The target was a protein-L-isoaspartate carboxylmethyltransferase from Microbacteriaceae, possibly a single domain of it. The site lay mostly on its loops, which offered exposed backbone, acidic side chains and a few hydrophobic residues.

The target sequence: MPFRSKDTLQAWLAEFDASGAAGGGVAFVAEQDPVDGVDSGLVIFPLANATTSVYLAPRAVGEPDWRVTFEAQPEVTELSPEAVYELSSELMHAADLCAFLQRKSVEHMAQLAADAQN

The starting design, a minibinder of 63 residues: MLTREEIARILREAIKRGKLAPGFRFLQRVKNDEEAFEYGVSQLERLQRENPEAFERVIAEMQ

Predicted structure:
Amino acid sequence: MPFRSKDTLQAWLAEFDASGAAGGGVAFVAEQDPVDGVDSGLVIFPLANATTSVYLAPRAVGEPDWRVTFEAQPEVTELSPEAVYELSSELMHAADLCAFLQRKSVEHMAQLAADAQN
Amino acid sequence: MLTREEIARILREAIKRGKLAPGFRFLQRVKNDEEAFEYGVSQLERLQRENPEAFERVIAEMQ
Repeated sequence: MPFRSKDTLQAWLAEFDASGAAGGGVAFVAEQDPVDGVDSGLVIFPLANATTSVYLAPRAVGEPDWRVTFEAQPEVTELSPEAVYELSSELMHAADLCAFLQRKSVEHMAQLAADAQN
Repeated sequence: MLTREEIARILREAIKRGKLAPGFRFLQRVKNDEEAFEYGVSQLERLQRENPEAFERVIAEMQ
């Protein structure tokens, strides 16, 4: 059983949204094939103010550390100052969500280790 | 200008054949997820509207 299943990640996103954090409801969990039964995670974070595809995922399969990944862009991005201000807010929210998912991952791994000792 | 349906067919084939262009390769990690697929289609539609020349290059790479 993967420790960061789609259901688990969806529950964590719901918790994040309920906390009143800005940007809630935009990110969504994408289902992945487990690689050789090893847990992973993929949370897509759509940007309104840029076409760059952004997602959040652990650094490596089974790791509690999360990263925000920016896909390569097919062209130069040119934005008005207003769009840049709004994009900066979106990026702050992506970072907040990423940090939250990392904290949840660390707490979850600690709980699993504690349960295994009992 | 391609329709959403045409874009979806191209994207589905690109995923199946592993021919995703830069900017869309995260979709290779996704399995049987309608929301992630629709997001990819919407991103391509947005690229078509905002930068048609880049869109044509991306679509060509996916085929």

Binder F26 and Y39 rested on the surface around target I44, while binder K31 and D33 met the target's acidic E31–D33 loop. Binder R46 reached the loop from target L47 to T51, and the binder's fourth helix lay over target P74 and E75. Every mutation described here was in the binder. All structures and binding effects were computed, and would take experiments to confirm.

## Candidate 1

K31→R/R57→E ranked level with the starting design, which remained the running best. Arginine at binder position 31 kept the salt bridge to target D33, though the backbone hydrogen bond to target E31 disappeared. At binder position 57, a salt bridge to target E75 gave way to neighbouring negative charges. That bridge may have mattered little, unless the other mutation offset its loss.

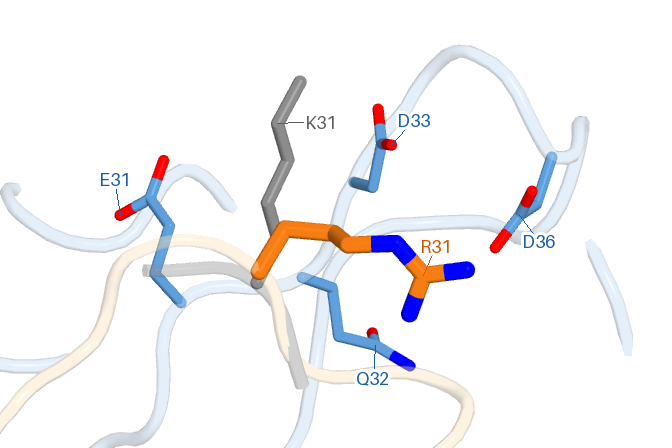
K31→R near target E31 and D33, with the old side chain gray, the new one orange and target residues blue. In every panel, a dashed line is a polar contact in that particular model; the text follows the consensus of the predictions, so the two can differ.

## Candidate 2

With D33→H/Y39→L, predicted affinity decreased sharply. Binder D33 had formed a salt bridge with target K6 and a hydrogen bond to the backbone of target E31, while binder Y39 had covered target F28, I44 and P46. The candidate could not be placed reliably. Losing either the carboxylate or the broad aromatic ring could have been responsible.

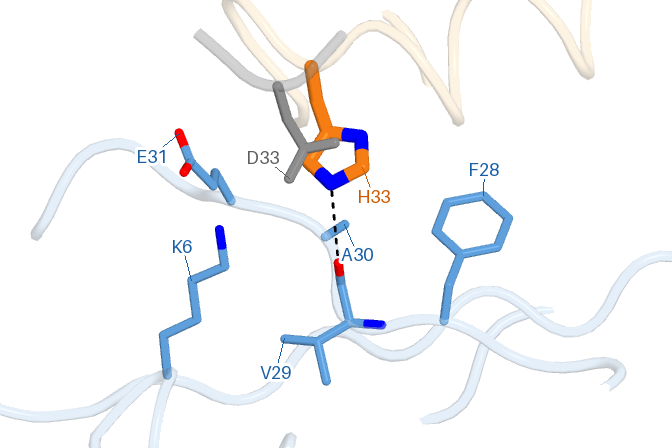
D33→H beside target K6, A30 and E31.

## Candidate 3

E35→M/Y39→S heavily underperformed the starting design in silico. Both original residues, on the binder's third helix, had leaned against target F28, and no dependable binding mode emerged without them. Serine is much too small to replace a ring on a hydrophobic patch, a plausible cause, although the methionine may have contributed.

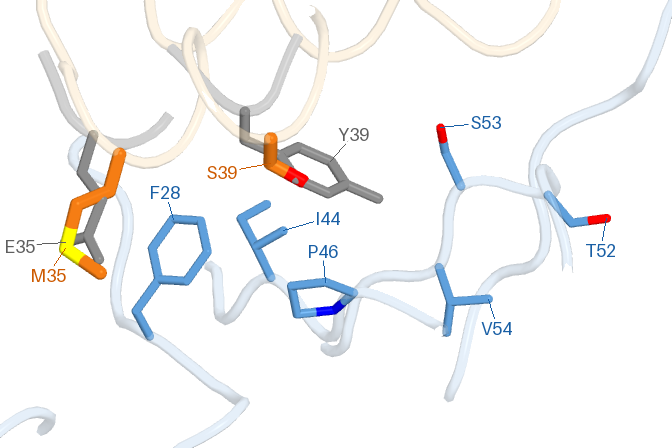
E35→M and Y39→S with target F28, I44 and P46.

## Candidate 4

F24→V/D33→L ranked worse than the starting design. Binder F24, in a loop, had only grazed target E71, whereas binder D33 had made polar contacts that a leucine side chain cannot. That made the aspartate the likelier loss, but the modelled complex was too uncertain to settle it.

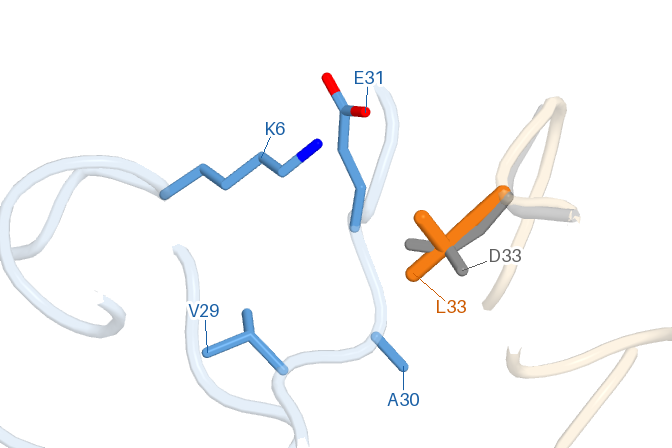
D33→L next to target K6, A30 and E31.

## Candidate 5

V30→A/R57→K ranked better and became the running best. The alanine, in a binder loop, lightly brushed target A30, E31 and L42 as valine had, and now Q32 too. On the fourth helix, lysine preserved the salt bridge to target E75 and also packed against that residue. Closer packing there, or less bulk in the loop, may have helped, even though binder K31 lost its backbone hydrogen bond to target E31.

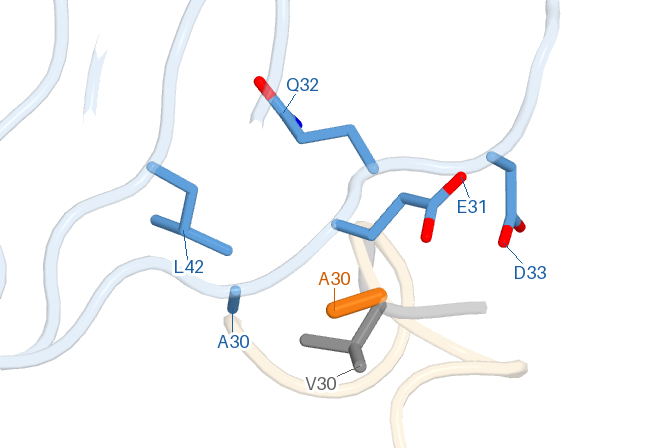
V30→A among target A30, E31, Q32 and L42.

## Candidate 6

By the score, D33→N/E50→D was far inferior to the running best. Asparagine still touched target A30, but lost the salt bridge to target K6 and the hydrogen bond to the target E31 backbone. The bridge from binder K31 to target D33 went too. On the third helix, the shorter binder D50 gave up a faint contact with target T51, while binder L47 gained packing on target P74. Since asparagine resembles aspartate in size, the losses suggested a role for charge or hydrogen bonding at position 33.

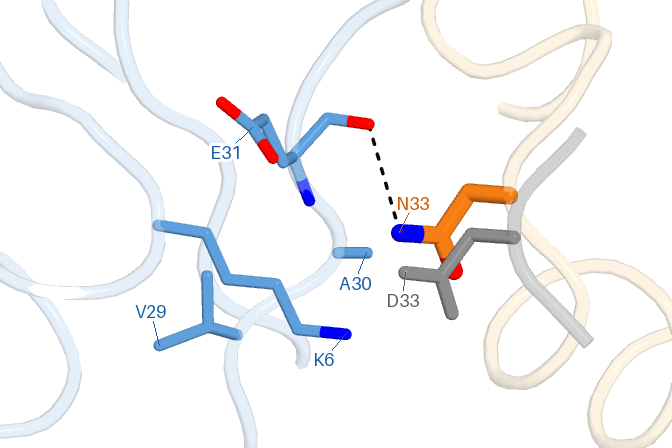
D33→N alongside target K6, A30 and E31.

## Candidate 7

F24→D/D33→A brought a large decrease in predicted affinity. No trustworthy placement was found, so any explanation was tentative. Alanine removed the polar group from binder position 33, and the new aspartate at position 24 may have been repelled by target E71.

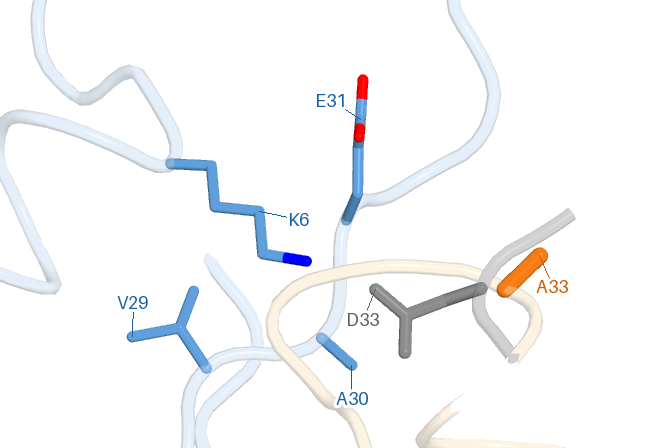
D33→A overlaid on the earlier design's pose, near target K6, A30 and E31.

## Candidate 8

D33→Y/R46→S ranked far worse than the running best. From the third helix, binder R46 had donated hydrogen bonds to the backbone of target L47, A48 and A50 and lain against target T51. Serine probably could not reach that loop, and tyrosine was a bulky, neutral substitute for aspartate. The complex was too poorly defined to show what either did.

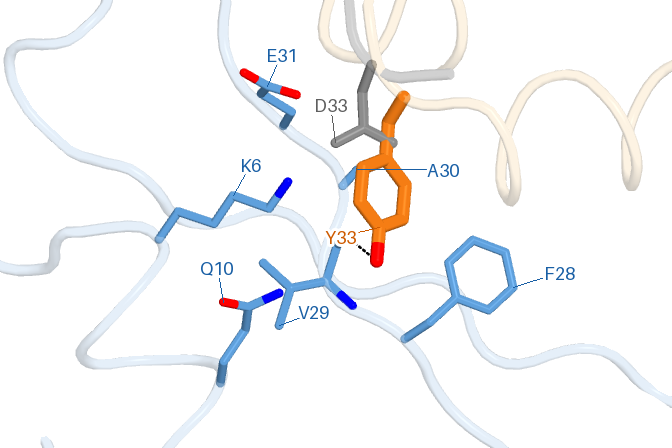
D33→Y with target K6, Q10, F28 and E31.

## Candidate 9

In silico, Q28→E/A30→Y underperformed by a wide margin. Binder Q28, on the second helix, had skimmed target D33, so glutamate there risked repulsion. Binder A30 had sat close to target E31, Q32 and L42, where a tyrosine may not have fitted. Both ideas remained guesses, because the binder's position was uncertain.

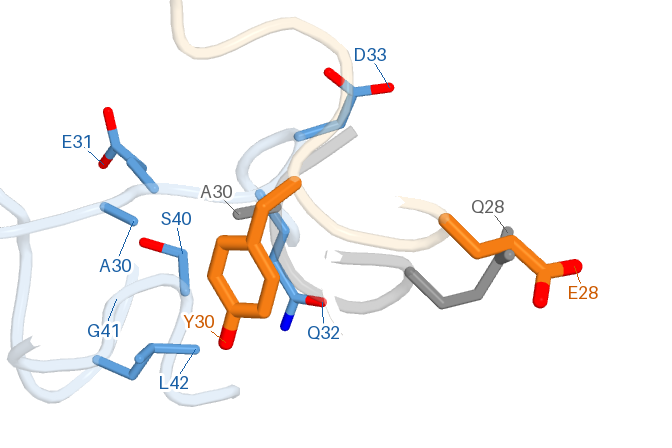
Q28→E and A30→Y near target E31, Q32, D33 and L42.

## Candidate 10

Predicted affinity increased with E13→R/R29→E, and both mutations were carried forward. Binder position 13, on the first helix, had no lasting target contact before or after. On the second helix, binder E29 kept the backbone hydrogen bond to target D33 but lost arginine's packing on target L42. Nearby, the backbone of binder R25 gained a hydrogen bond to target E71, while binder F26 stopped packing on that residue. These mixed changes did not clearly explain the gain.

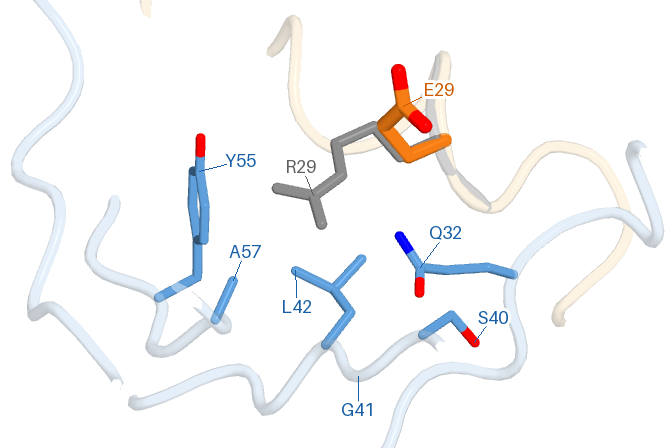
R29→E beside target Q32, L42 and Y55.

## Candidate 11

P22→T/R46→F proved far inferior by the score. Binder P22 had rested on target A72 and may have stiffened its own loop. Phenylalanine at binder position 46 could supply none of arginine's side-chain hydrogen bonds. Either change could have hurt, and no convincing bound arrangement emerged.

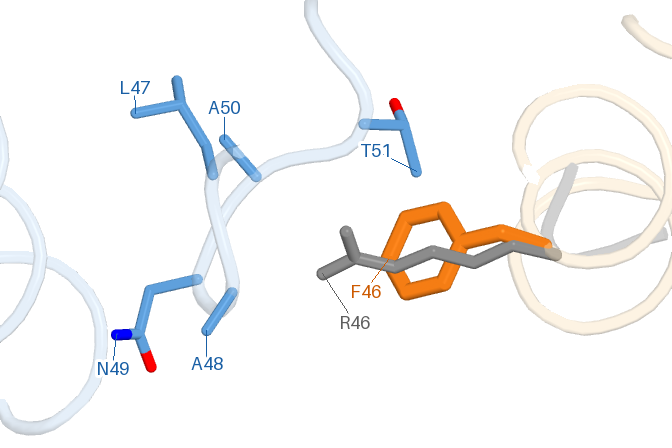
R46→F superimposed on the earlier design's pose, by the target loop from L47 to T51.

## Candidate 12

R46→F/V58→A ranked far below the running best. The phenylalanine still lay on target T51, but the hydrogen bonds to the backbone of target L47, A48 and A50 were gone, as was the bond from binder Q43 to target S53. On the fourth helix, alanine scarcely reached target P74, where valine had packed. Bulk alone seemed insufficient at position 46, though the smaller residue at 58 may have shared the blame.

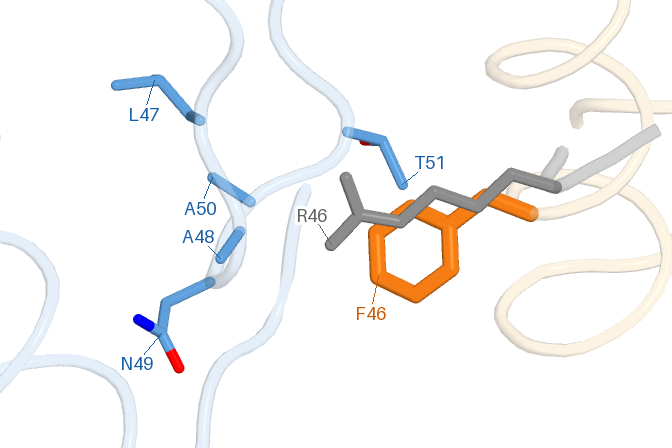
R46→F facing target L47, A48, A50 and T51.

## Candidate 13

For D33→E/R46→M, predicted affinity fell steeply. Glutamate kept the charge at binder position 33 but added length, perhaps misplacing the carboxylate. Methionine offered a long chain at position 46 without arginine's hydrogen-bond donors. Neither explanation could be checked, for want of a reliable complex.

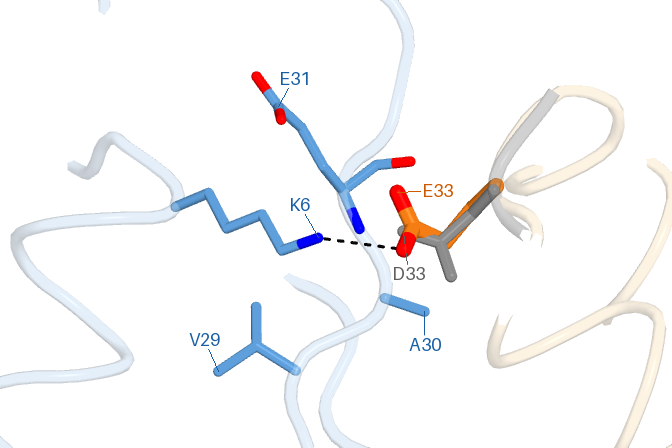
D33→E close to target K6, A30 and E31.

## Candidate 14

A36→V/E53→P outperformed the running best in silico and replaced it. On the third helix, valine packed against target A30, which alanine had only brushed. Proline, near the start of the fourth helix where its ring is usually tolerated, kept contact with target E75 while removing a negative charge beside it. Better filling and less repulsion were both plausible causes. Binder F26 also regained its packing on target E71. Binder D33 lost its packing on target A30, its charge clash with target E31 and its salt bridge to target K6, so that bridge appeared dispensable.

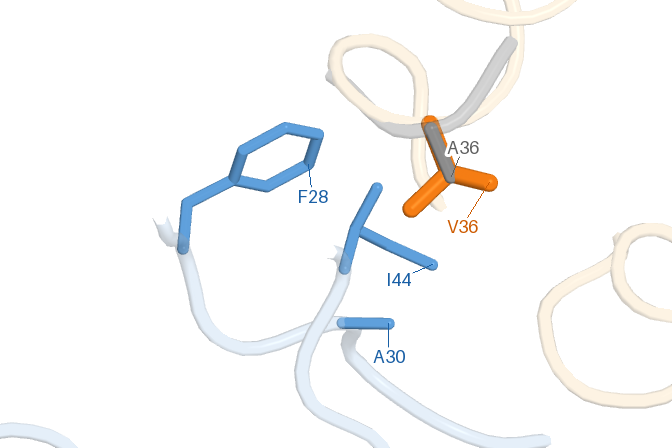
A36→V with target F28, A30 and I44.

## Candidate 15

R25→P/V36→N ranked far worse. The backbone of binder R25, in the second helix, had hydrogen-bonded to target E71, and proline, which is rigid and lacks a backbone NH, may have disrupted that arrangement. Asparagine put a polar group where valine had met the nonpolar target A30. The prediction gave no firm placement to distinguish these possibilities.

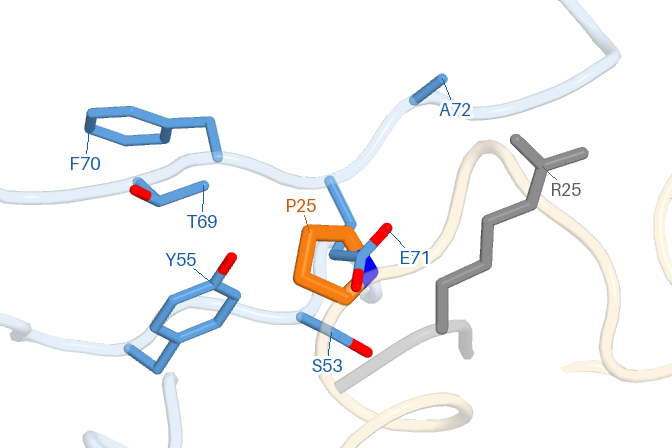
R25→P laid over the earlier design's pose, near target Y55, E71 and A72.

## Candidate 16

P22→K/K57→R was inferior by the score and was not kept. Arginine at binder position 57 reproduced lysine's contacts with target P74 and E75, salt bridge included. The clearer change lay beside position 22, where the backbone of binder G23 lost its hydrogen bonds to target S53, E71 and A72. The proline may have held that loop in shape, although its replacement was never tested alone.

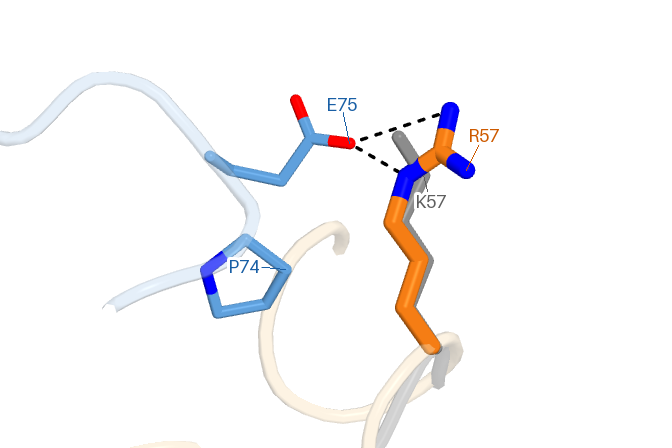
K57→R next to target P74 and E75.

## What the predictions favored

The overall best was candidate 14, which carried E13→R/R29→E/V30→A/A36→V/E53→P/R57→K. It ranked far better than the starting design, and its interface was predicted with confidence.

Its sequence: MLTREEIARILRRAIKRGKLAPGFRFLQEAKNDEEVFEYGVSQLERLQRENPPAFEKVIAEMQ

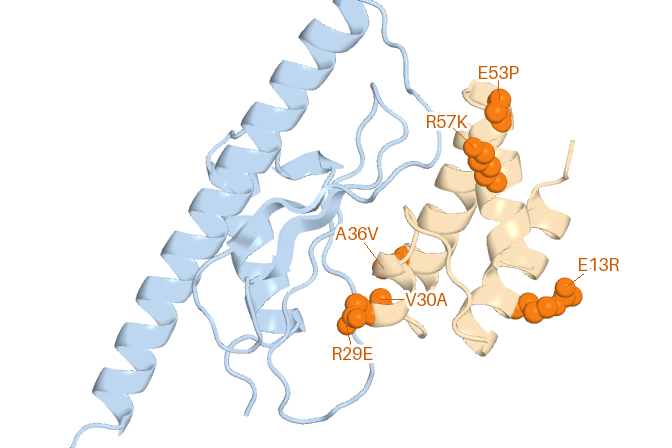
The final complex, with the target pale blue, the binder pale orange and side chains that differ from the start as orange spheres.

Because mutations came in pairs, preferences at single positions remained inferences. The predictions favored a binder that hydrogen-bonded to the target's exposed loop backbone, through a short carboxylate at binder position 33 facing target E31 and an arginine at 46 facing target L47, A48 and A50. They also favored keeping the aromatic binder Y39 on target F28, I44 and P46. Binder G23, F26 and Q43 contributed around target S53, but were never varied.

Around that core, the preferred binder had proline at 22, a small residue at 30, valines at 36 and 58 against target A30 and P74, and a neutral proline at 53 with lysine at 57 beside target E75. The changes to avoid, by these predictions, were replacing binder P22, D33, Y39 or R46 and, more tentatively, placing proline at 25, a large ring at 30, a polar side chain at 36 or a smaller one at 58.